The binder covered a surface of Mms2, a fungal protein of the E2 ubiquitin-conjugating family, formed by the N-terminal residues, the helix that follows them, and a nearby strand and loop. This surface mixes hydrophobic side chains with charged ones, many of them acidic. All effects on binding described here, like the structures behind them, were computed rather than measured.

Target sequence: MASRKNFRLLDELEDGEKGKGDMSYSYGLADSDDVMMVNWSGTILGPHNTVFQNRIYTVKIVCGMDYPNVAPIVSFVTQINLPGVDPSTGSIDTRKFPVLNAWQPDKMIRSVLKDLRSAMAHEGSINRNLHQPPEGLVYDIEEEERE

Starting minibinder, 69 residues: SKEEYEIVTYTAEFKDKNGNKHTLTIKFERPKNPEEISEESIEEELEFVGRLMRILIRKFLRELEEAEQ

Predicted complex (target, then binder):
Amino acid sequence: MASRKNFRLLDELEDGEKGKGDMSYSYGLADSDDVMMVNWSGTILGPHNTVFQNRIYTVKIVCGMDYPNVAPIVSFVTQINLPGVDPSTGSIDTRKFPVLNAWQPDKMIRSVLKDLRSAMAHEGSINRNLHQPPEGLVYDIEEEERE
Amino acid sequence: SKEEYEIVTYTAEFKDKNGNKHTLTIKFERPKNPEEISEESIEEELEFVGRLMRILIRKFLRELEEAEQ
């Protein structure tokens, strides 16, 4: 398959590399050898004054060949109890997150991360008893579907 | 299929702050069919690869310095 020349993803890669200032989230390629820039990794700092505070959450972001015309596929790697996220797999119900639910091509990876963090800030502040998994646990990779 | 594409290899040499040389290689798949290739597509490829190389070199050098700290 011919390599793609997605200049939007180059812009986002450079933006992620320069991402200083507000360190509430960051993002970059999961593997520097990924010339197609398909697999991304993002991190989100748990919002202050929530059940998520002082925790770092990693998310997997997959930008397919039609990105940004089609939304990226996003899932949590770090275990989290958050409405809209499957507590056993980290899969995201896109209907619960406005950016993914109503995706438009002018949205970016940072738009997704910001939207996820906003949901954490809202849900984590209104329910201080929302039980969380032990800090730092990650979801298992499901391999049974590889047959 | 591989017969539809050729691999074009781009290599850059650069030095770190200690003067040590490093190389970065990017393998880019280009269509073999000359009708799918134009001067504009080659210029875009060169621009894309060039920008990608600069970003990756900067990242590598920063990470190298952090590892030395």

The starting binder met the target mainly through a helix and its second strand. From the helix, Phe48 lay against target Lys5, Asn6, Phe7, Leu10 and Met37, while Arg51, Arg58 and Arg62 formed salt bridges along the target's acidic row of Asp11, Glu14 and Glu17. The strand ran beside the target's N-terminus.

The first mutant changed Lys27 to Pro in that strand and was expected to be a stronger binder. Lysine had only grazed target Val35, whereas proline made a backbone hydrogen bond with target Ser3, as binder Glu29 lost one there. Binder Leu52 also gained target Met37, and Leu56 gained target Ser32 and Val35. Proline restricts the backbone and may have favored this altered seating. The mutant became the running best.

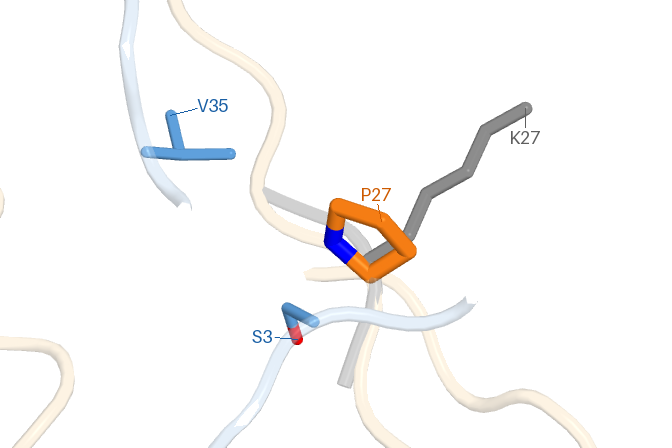
Lys27 to Pro near target Ser3 and Val35, with the old binder laid onto the new pose, the old side chain gray, the new one orange and target residues blue. Dashes in these pictures mark polar contacts in a single prediction; the text follows the consensus of the predictions, so the two can differ.

Changing Leu52 to Met and Leu56 to Asp, both in the helix, gave what was expected to be a much weaker binder. The leucines had covered target Leu10, Ser32, Val35 and Met37, and the mutant could not be placed reliably. Burying a carboxylate beside Val35 could be costly, although the substitutions were not tested separately.

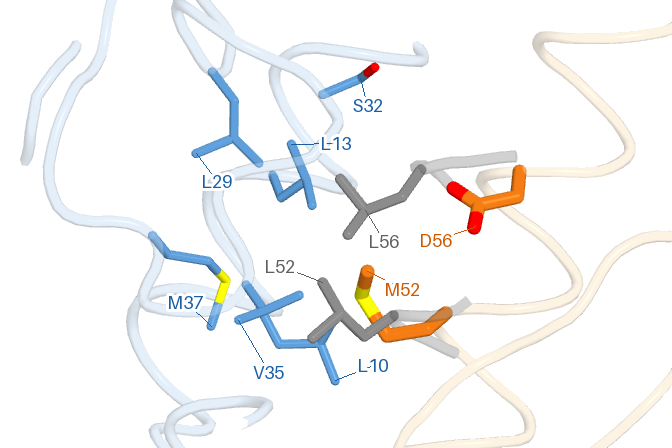
Leu52 to Met and Leu56 to Asp, with target Leu10, Ser32, Val35 and Met37.

With Ile55 to Val, also in the helix, the design was expected to be a stronger binder. Isoleucine had touched target Leu13, Glu14 and Glu17; valine touched Leu13 and Glu17 in this model. The smaller hydrophobic side chain may have fitted more easily, though the contacts offered no clear explanation. Val55 was carried forward with Pro27.

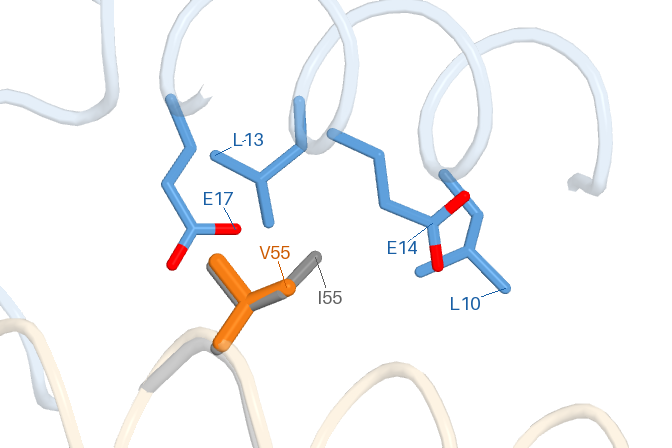
Ile55 to Val, with target Leu10, Leu13, Glu14 and Glu17.

Pro27 to Ser in the strand, paired with Glu45 to Arg in the helix, was expected to make a far weaker binder. Proline had bonded to the backbone of target Ser3, and Glu45 had brushed target Lys5. No dependable binding arrangement emerged. A looser strand, repulsion between arginine and Lys5, or both could have been responsible.

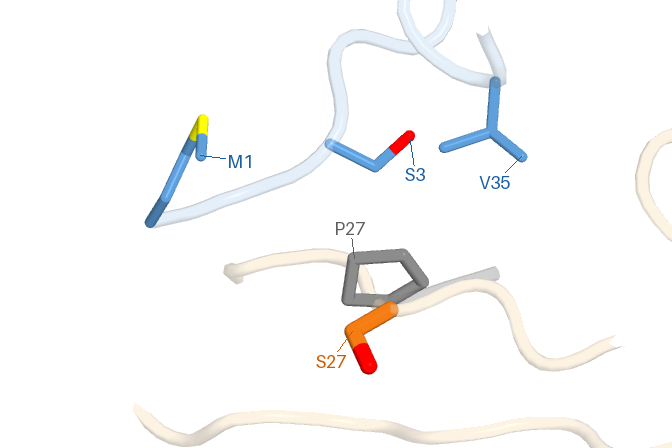
Pro27 to Ser, laid onto the earlier pose, with target Met1, Ser3 and Val35.

The next mutant combined Thr23 to Val with Phe28 to Met, both in the second strand, and was expected to be a stronger binder. Position 23 had no lasting target contact in either form, and methionine rested on target Lys5 as phenylalanine had. Binder Pro27 actually lost its hydrogen bond to target Ser3, so the contacts did not account for the gain. Both substitutions entered the running best, with neither creditable alone.

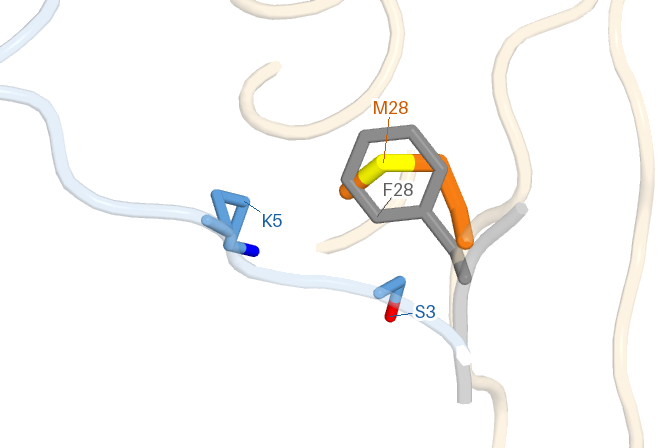
Phe28 to Met, with target Ser3 and Lys5.

Met28 to Glu left the expected binding about unchanged. Glutamate kept the packing on target Lys5 and added a salt bridge to it, as did binder Glu45. Exposed charge pairs often repay little more than the cost of displacing water, which may have applied here. Met28 stayed.

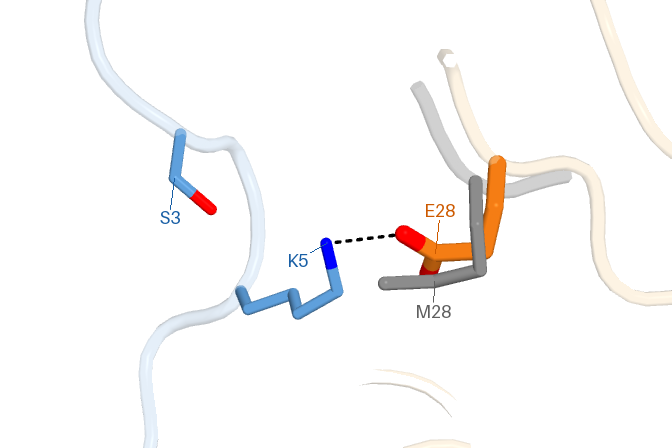
Met28 to Glu, with target Ser3 and Lys5.

In the helix, Arg51 to Ile was expected to produce a much weaker binder. Arginine had lain against target Leu10 while forming salt bridges with target Asp11 and Glu14. Isoleucine preserved only the Leu10 contact, suggesting that hydrophobic packing could not replace the charge pairing.

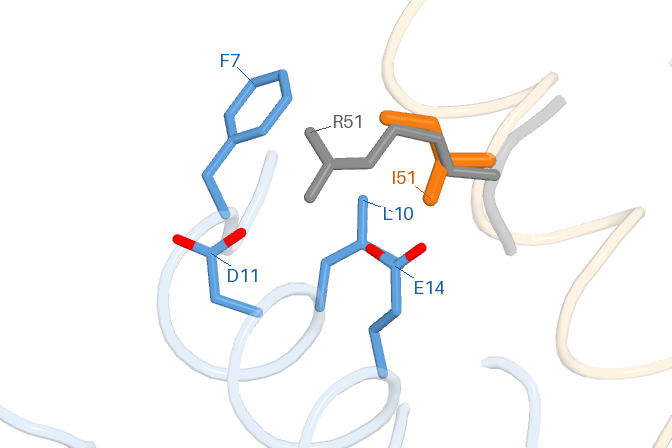
Arg51 to Ile, with target Phe7, Leu10, Asp11 and Glu14.

A mutant carrying Phe48 to Arg was expected to be a far weaker binder. The ring had nestled among target Lys5, Asn6, Phe7, Leu10 and Met37, and with arginine the binder's placement became uncertain. A flexible cation was probably ill suited to a largely hydrophobic site bordered by lysine.

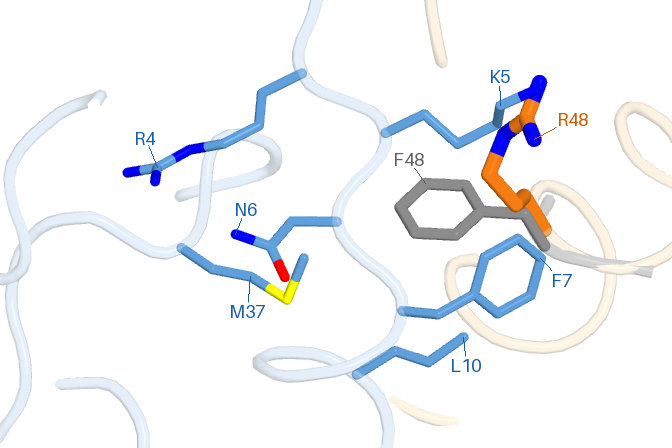
Phe48 to Arg, laid onto the earlier pose, with target Lys5, Asn6, Phe7, Leu10 and Met37.

Further along the helix, Arg58 to Met was expected to bind about as well as the running best. The salt bridge to target Glu17 disappeared and methionine found no steady partner, but binder Lys59 paired with Glu17 instead. That neighbor may have compensated. The substitution was not kept.

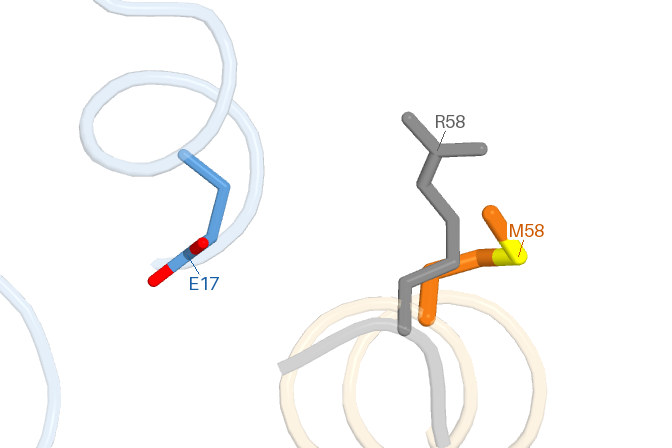
Arg58 to Met, with target Glu17.

Val55 to Met together with Glu63 to Asp made no appreciable difference to predicted binding. Valine touched target Leu13 and Glu14 in the running best, and methionine extended this to Glu17. Near the end of the binder helix, either acid at position 63 only skimmed target Ser32. Neither substitution was adopted.

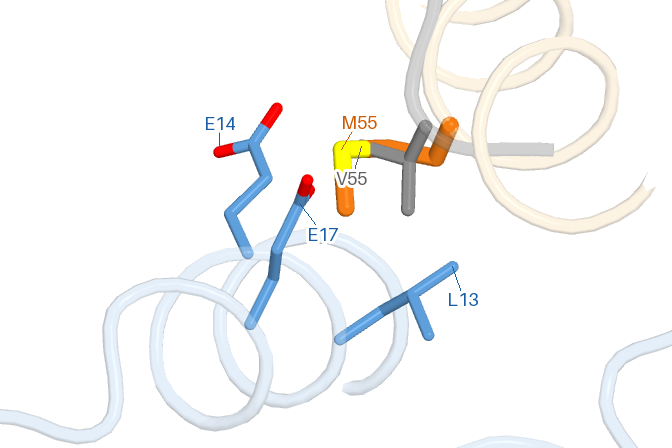
Val55 to Met, with target Leu13, Glu14 and Glu17.

Glu63 to Met, made alone, was expected to give a much weaker binder. Glutamate had scarcely reached target Ser32, and methionine made no persistent contact, so local interactions explained little. Elsewhere, binder Leu56 lost target Val35, and Lys59 lost its packing and hydrogen bond with target Leu29. An acid at position 63 may have helped position this end of the helix indirectly.

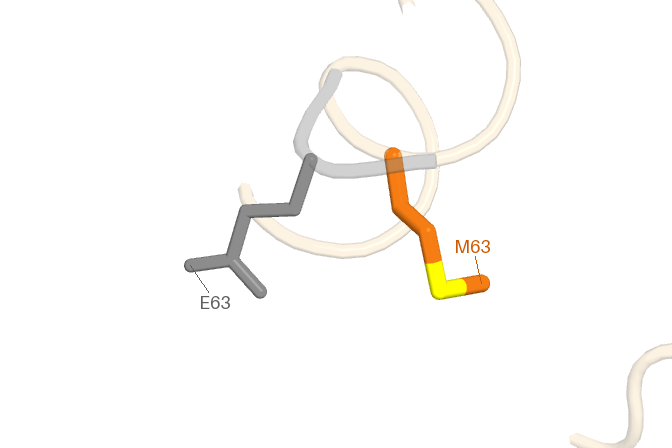
Glu63 to Met, with the old binder laid onto the new pose and no target residue near enough to draw.

The helix substitutions Arg54 to Lys and Leu56 to His were together expected to yield a far weaker binder. Lysine did not maintain the salt bridge from Arg54 to target Glu17. Histidine replaced leucine's packing on target Ser32 and Val35 with a hydrogen bond to the Ser32 backbone and contacts with target Asp33, Asp34 and Val35. Either the lost bridge or the greater polarity at position 56 could have outweighed these additions.

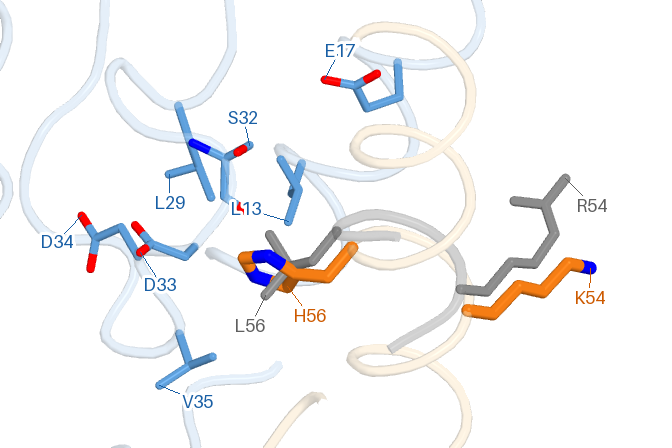
Arg54 to Lys and Leu56 to His, with target Glu17, Ser32, Asp33, Asp34 and Val35.

Back in the strand, Met28 to Leu was expected to make neither a stronger nor a weaker binder. Leucine retained target Lys5 and also reached target Ser3. Since methionine, glutamate and leucine fared alike, this position appeared tolerant. The running best was unchanged.

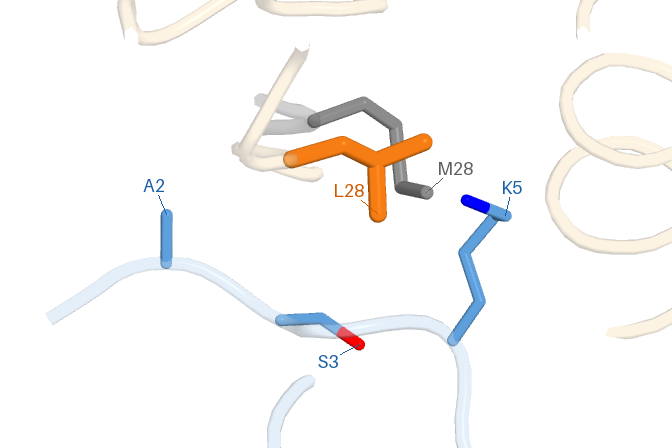
Met28 to Leu, with target Ala2, Ser3 and Lys5.

Changing Arg51 to Tyr was expected to leave a much weaker binder. No convincing complex was obtained, so tyrosine's contacts could not be read. A neutral ring cannot reproduce arginine's salt bridges to target Asp11 and Glu14, which was a likely cause.

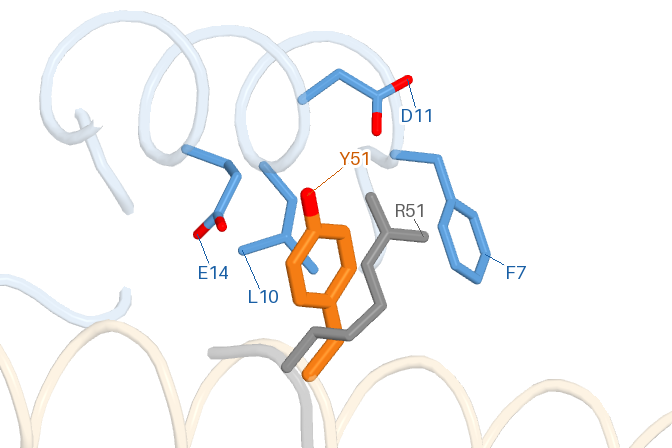
Arg51 to Tyr, with target Phe7, Leu10, Asp11 and Glu14.

With Leu24 to Met in the strand and Leu56 to Asn in the helix, the design was expected to be a weaker binder. Position 24 gave up a marginal contact with target Val35. Asparagine hydrogen-bonded to the backbone of target Ser32 but lacked leucine's packing on Ser32 and Val35. That loss plausibly mattered, though the pair did not isolate it.

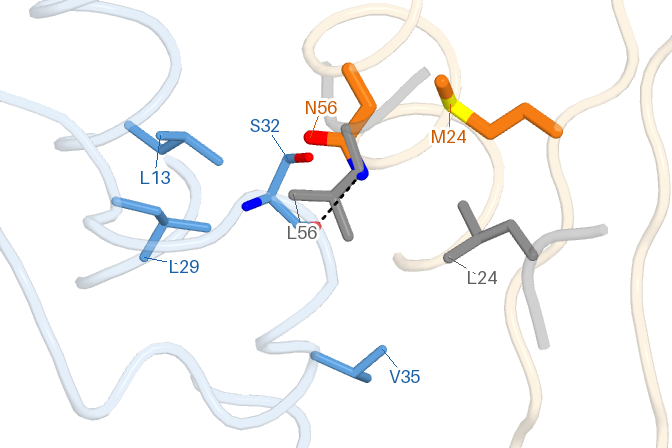
Leu24 to Met and Leu56 to Asn, with target Leu13, Leu29, Ser32 and Val35.

The single substitution Leu56 to Ala was expected to make a far weaker binder. Alanine fell short of target Val35 and made only glancing contact with target Ser32. Because it removed bulk without adding polarity, this mutant pointed to leucine's hydrophobic packing as valuable in itself.

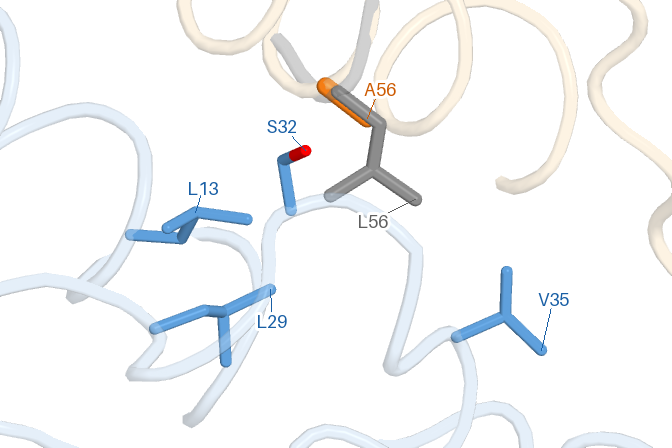
Leu56 to Ala, with target Leu13, Leu29, Ser32 and Val35.

Glu29 to Trp in the strand and Val55 to Asn in the helix gave a mutant expected to be a weaker binder. Tryptophan leaned on target Ala2, and the backbone hydrogen bond from position 29 to target Ser3 vanished. Asparagine still touched target Leu13 but exchanged packing on target Glu14 for a hydrogen bond. A disturbed strand or a polar group beside Leu13 might explain the decline.

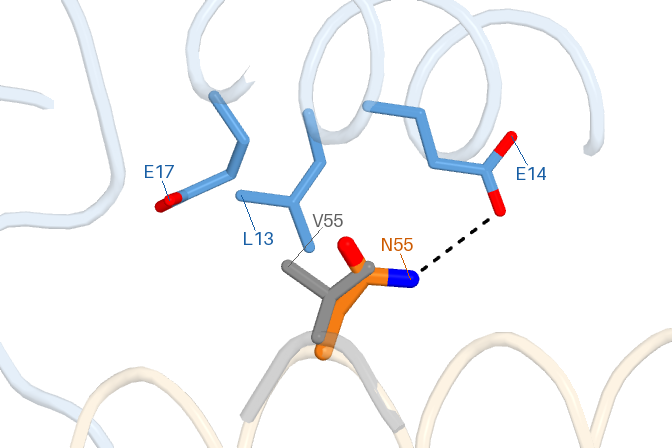
Val55 to Asn, with target Leu13, Glu14 and Glu17.

For Arg51 to Asn, the expectation was a much weaker binder. The short, neutral side chain hardly reached target Leu10 and lost the bridges to target Asp11 and Glu14. Binder Arg54 picked up Glu14 and Lys59 paired with target Glu17, but these apparently could not stand in for Arg51.

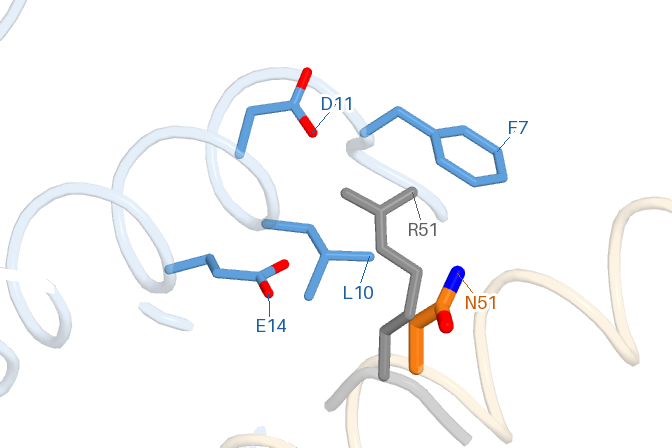
Arg51 to Asn, with target Phe7, Leu10, Asp11 and Glu14.

In the binder's first strand, Ile7 to Leu was expected to leave binding much the same. Isoleucine had no stable target contact, whereas leucine reached target Ala2. This peripheral contact seemed to add little, and the substitution was set aside.

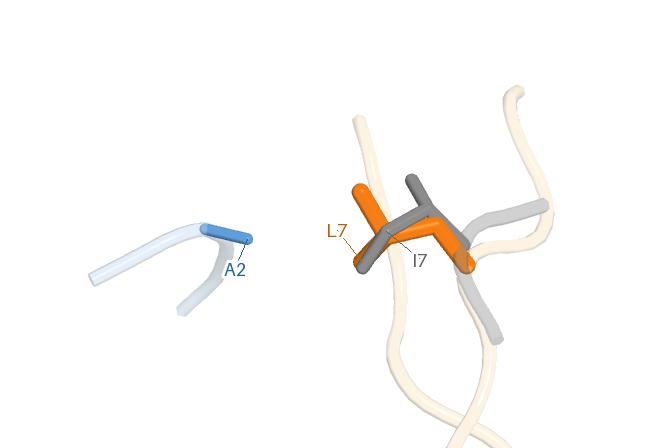
Ile7 to Leu, with target Ala2.

The best design overall therefore carried Thr23 to Val, Lys27 to Pro, Phe28 to Met and Ile55 to Val. It was expected to be a much stronger binder than the starting design, and its interface was modelled with confidence.

Final sequence: SKEEYEIVTYTAEFKDKNGNKHVLTIPMERPKNPEEISEESIEEELEFVGRLMRVLIRKFLRELEEAEQ

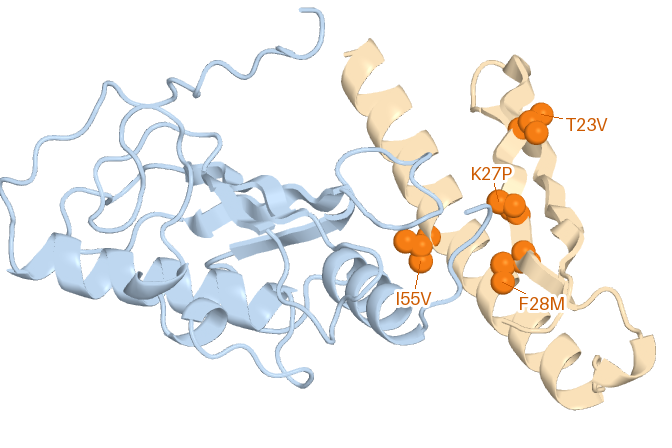
The whole final complex, with the target pale blue, the binder pale orange and the side chains that differ from the start as orange spheres.

Against this surface, the predictions favored a helix anchored by Phe48, Arg51 and Leu56: an aromatic ring beside target Phe7, Leu10 and Met37, a long cation crossing target Leu10 to reach Asp11 and Glu14, and a sizeable hydrophobic side chain on target Ser32 and Val35. At binder position 55, facing target Leu13, they preferred valine to isoleucine and appeared to tolerate methionine. They also favored proline at binder position 27, beside target Ser3, and an acid at binder position 63 despite its scant direct contact.

Binder positions 7, 28 and 58 allowed more freedom, although basic residues remained near target Glu17 when Arg58 was removed. The changes to avoid, by these predictions, were a positive charge at position 48, a neutral residue at 51, a small side chain at 56 and methionine at 63. Polar residues at 55 or 56 also looked unfavorable, with less certainty because each came with a second substitution.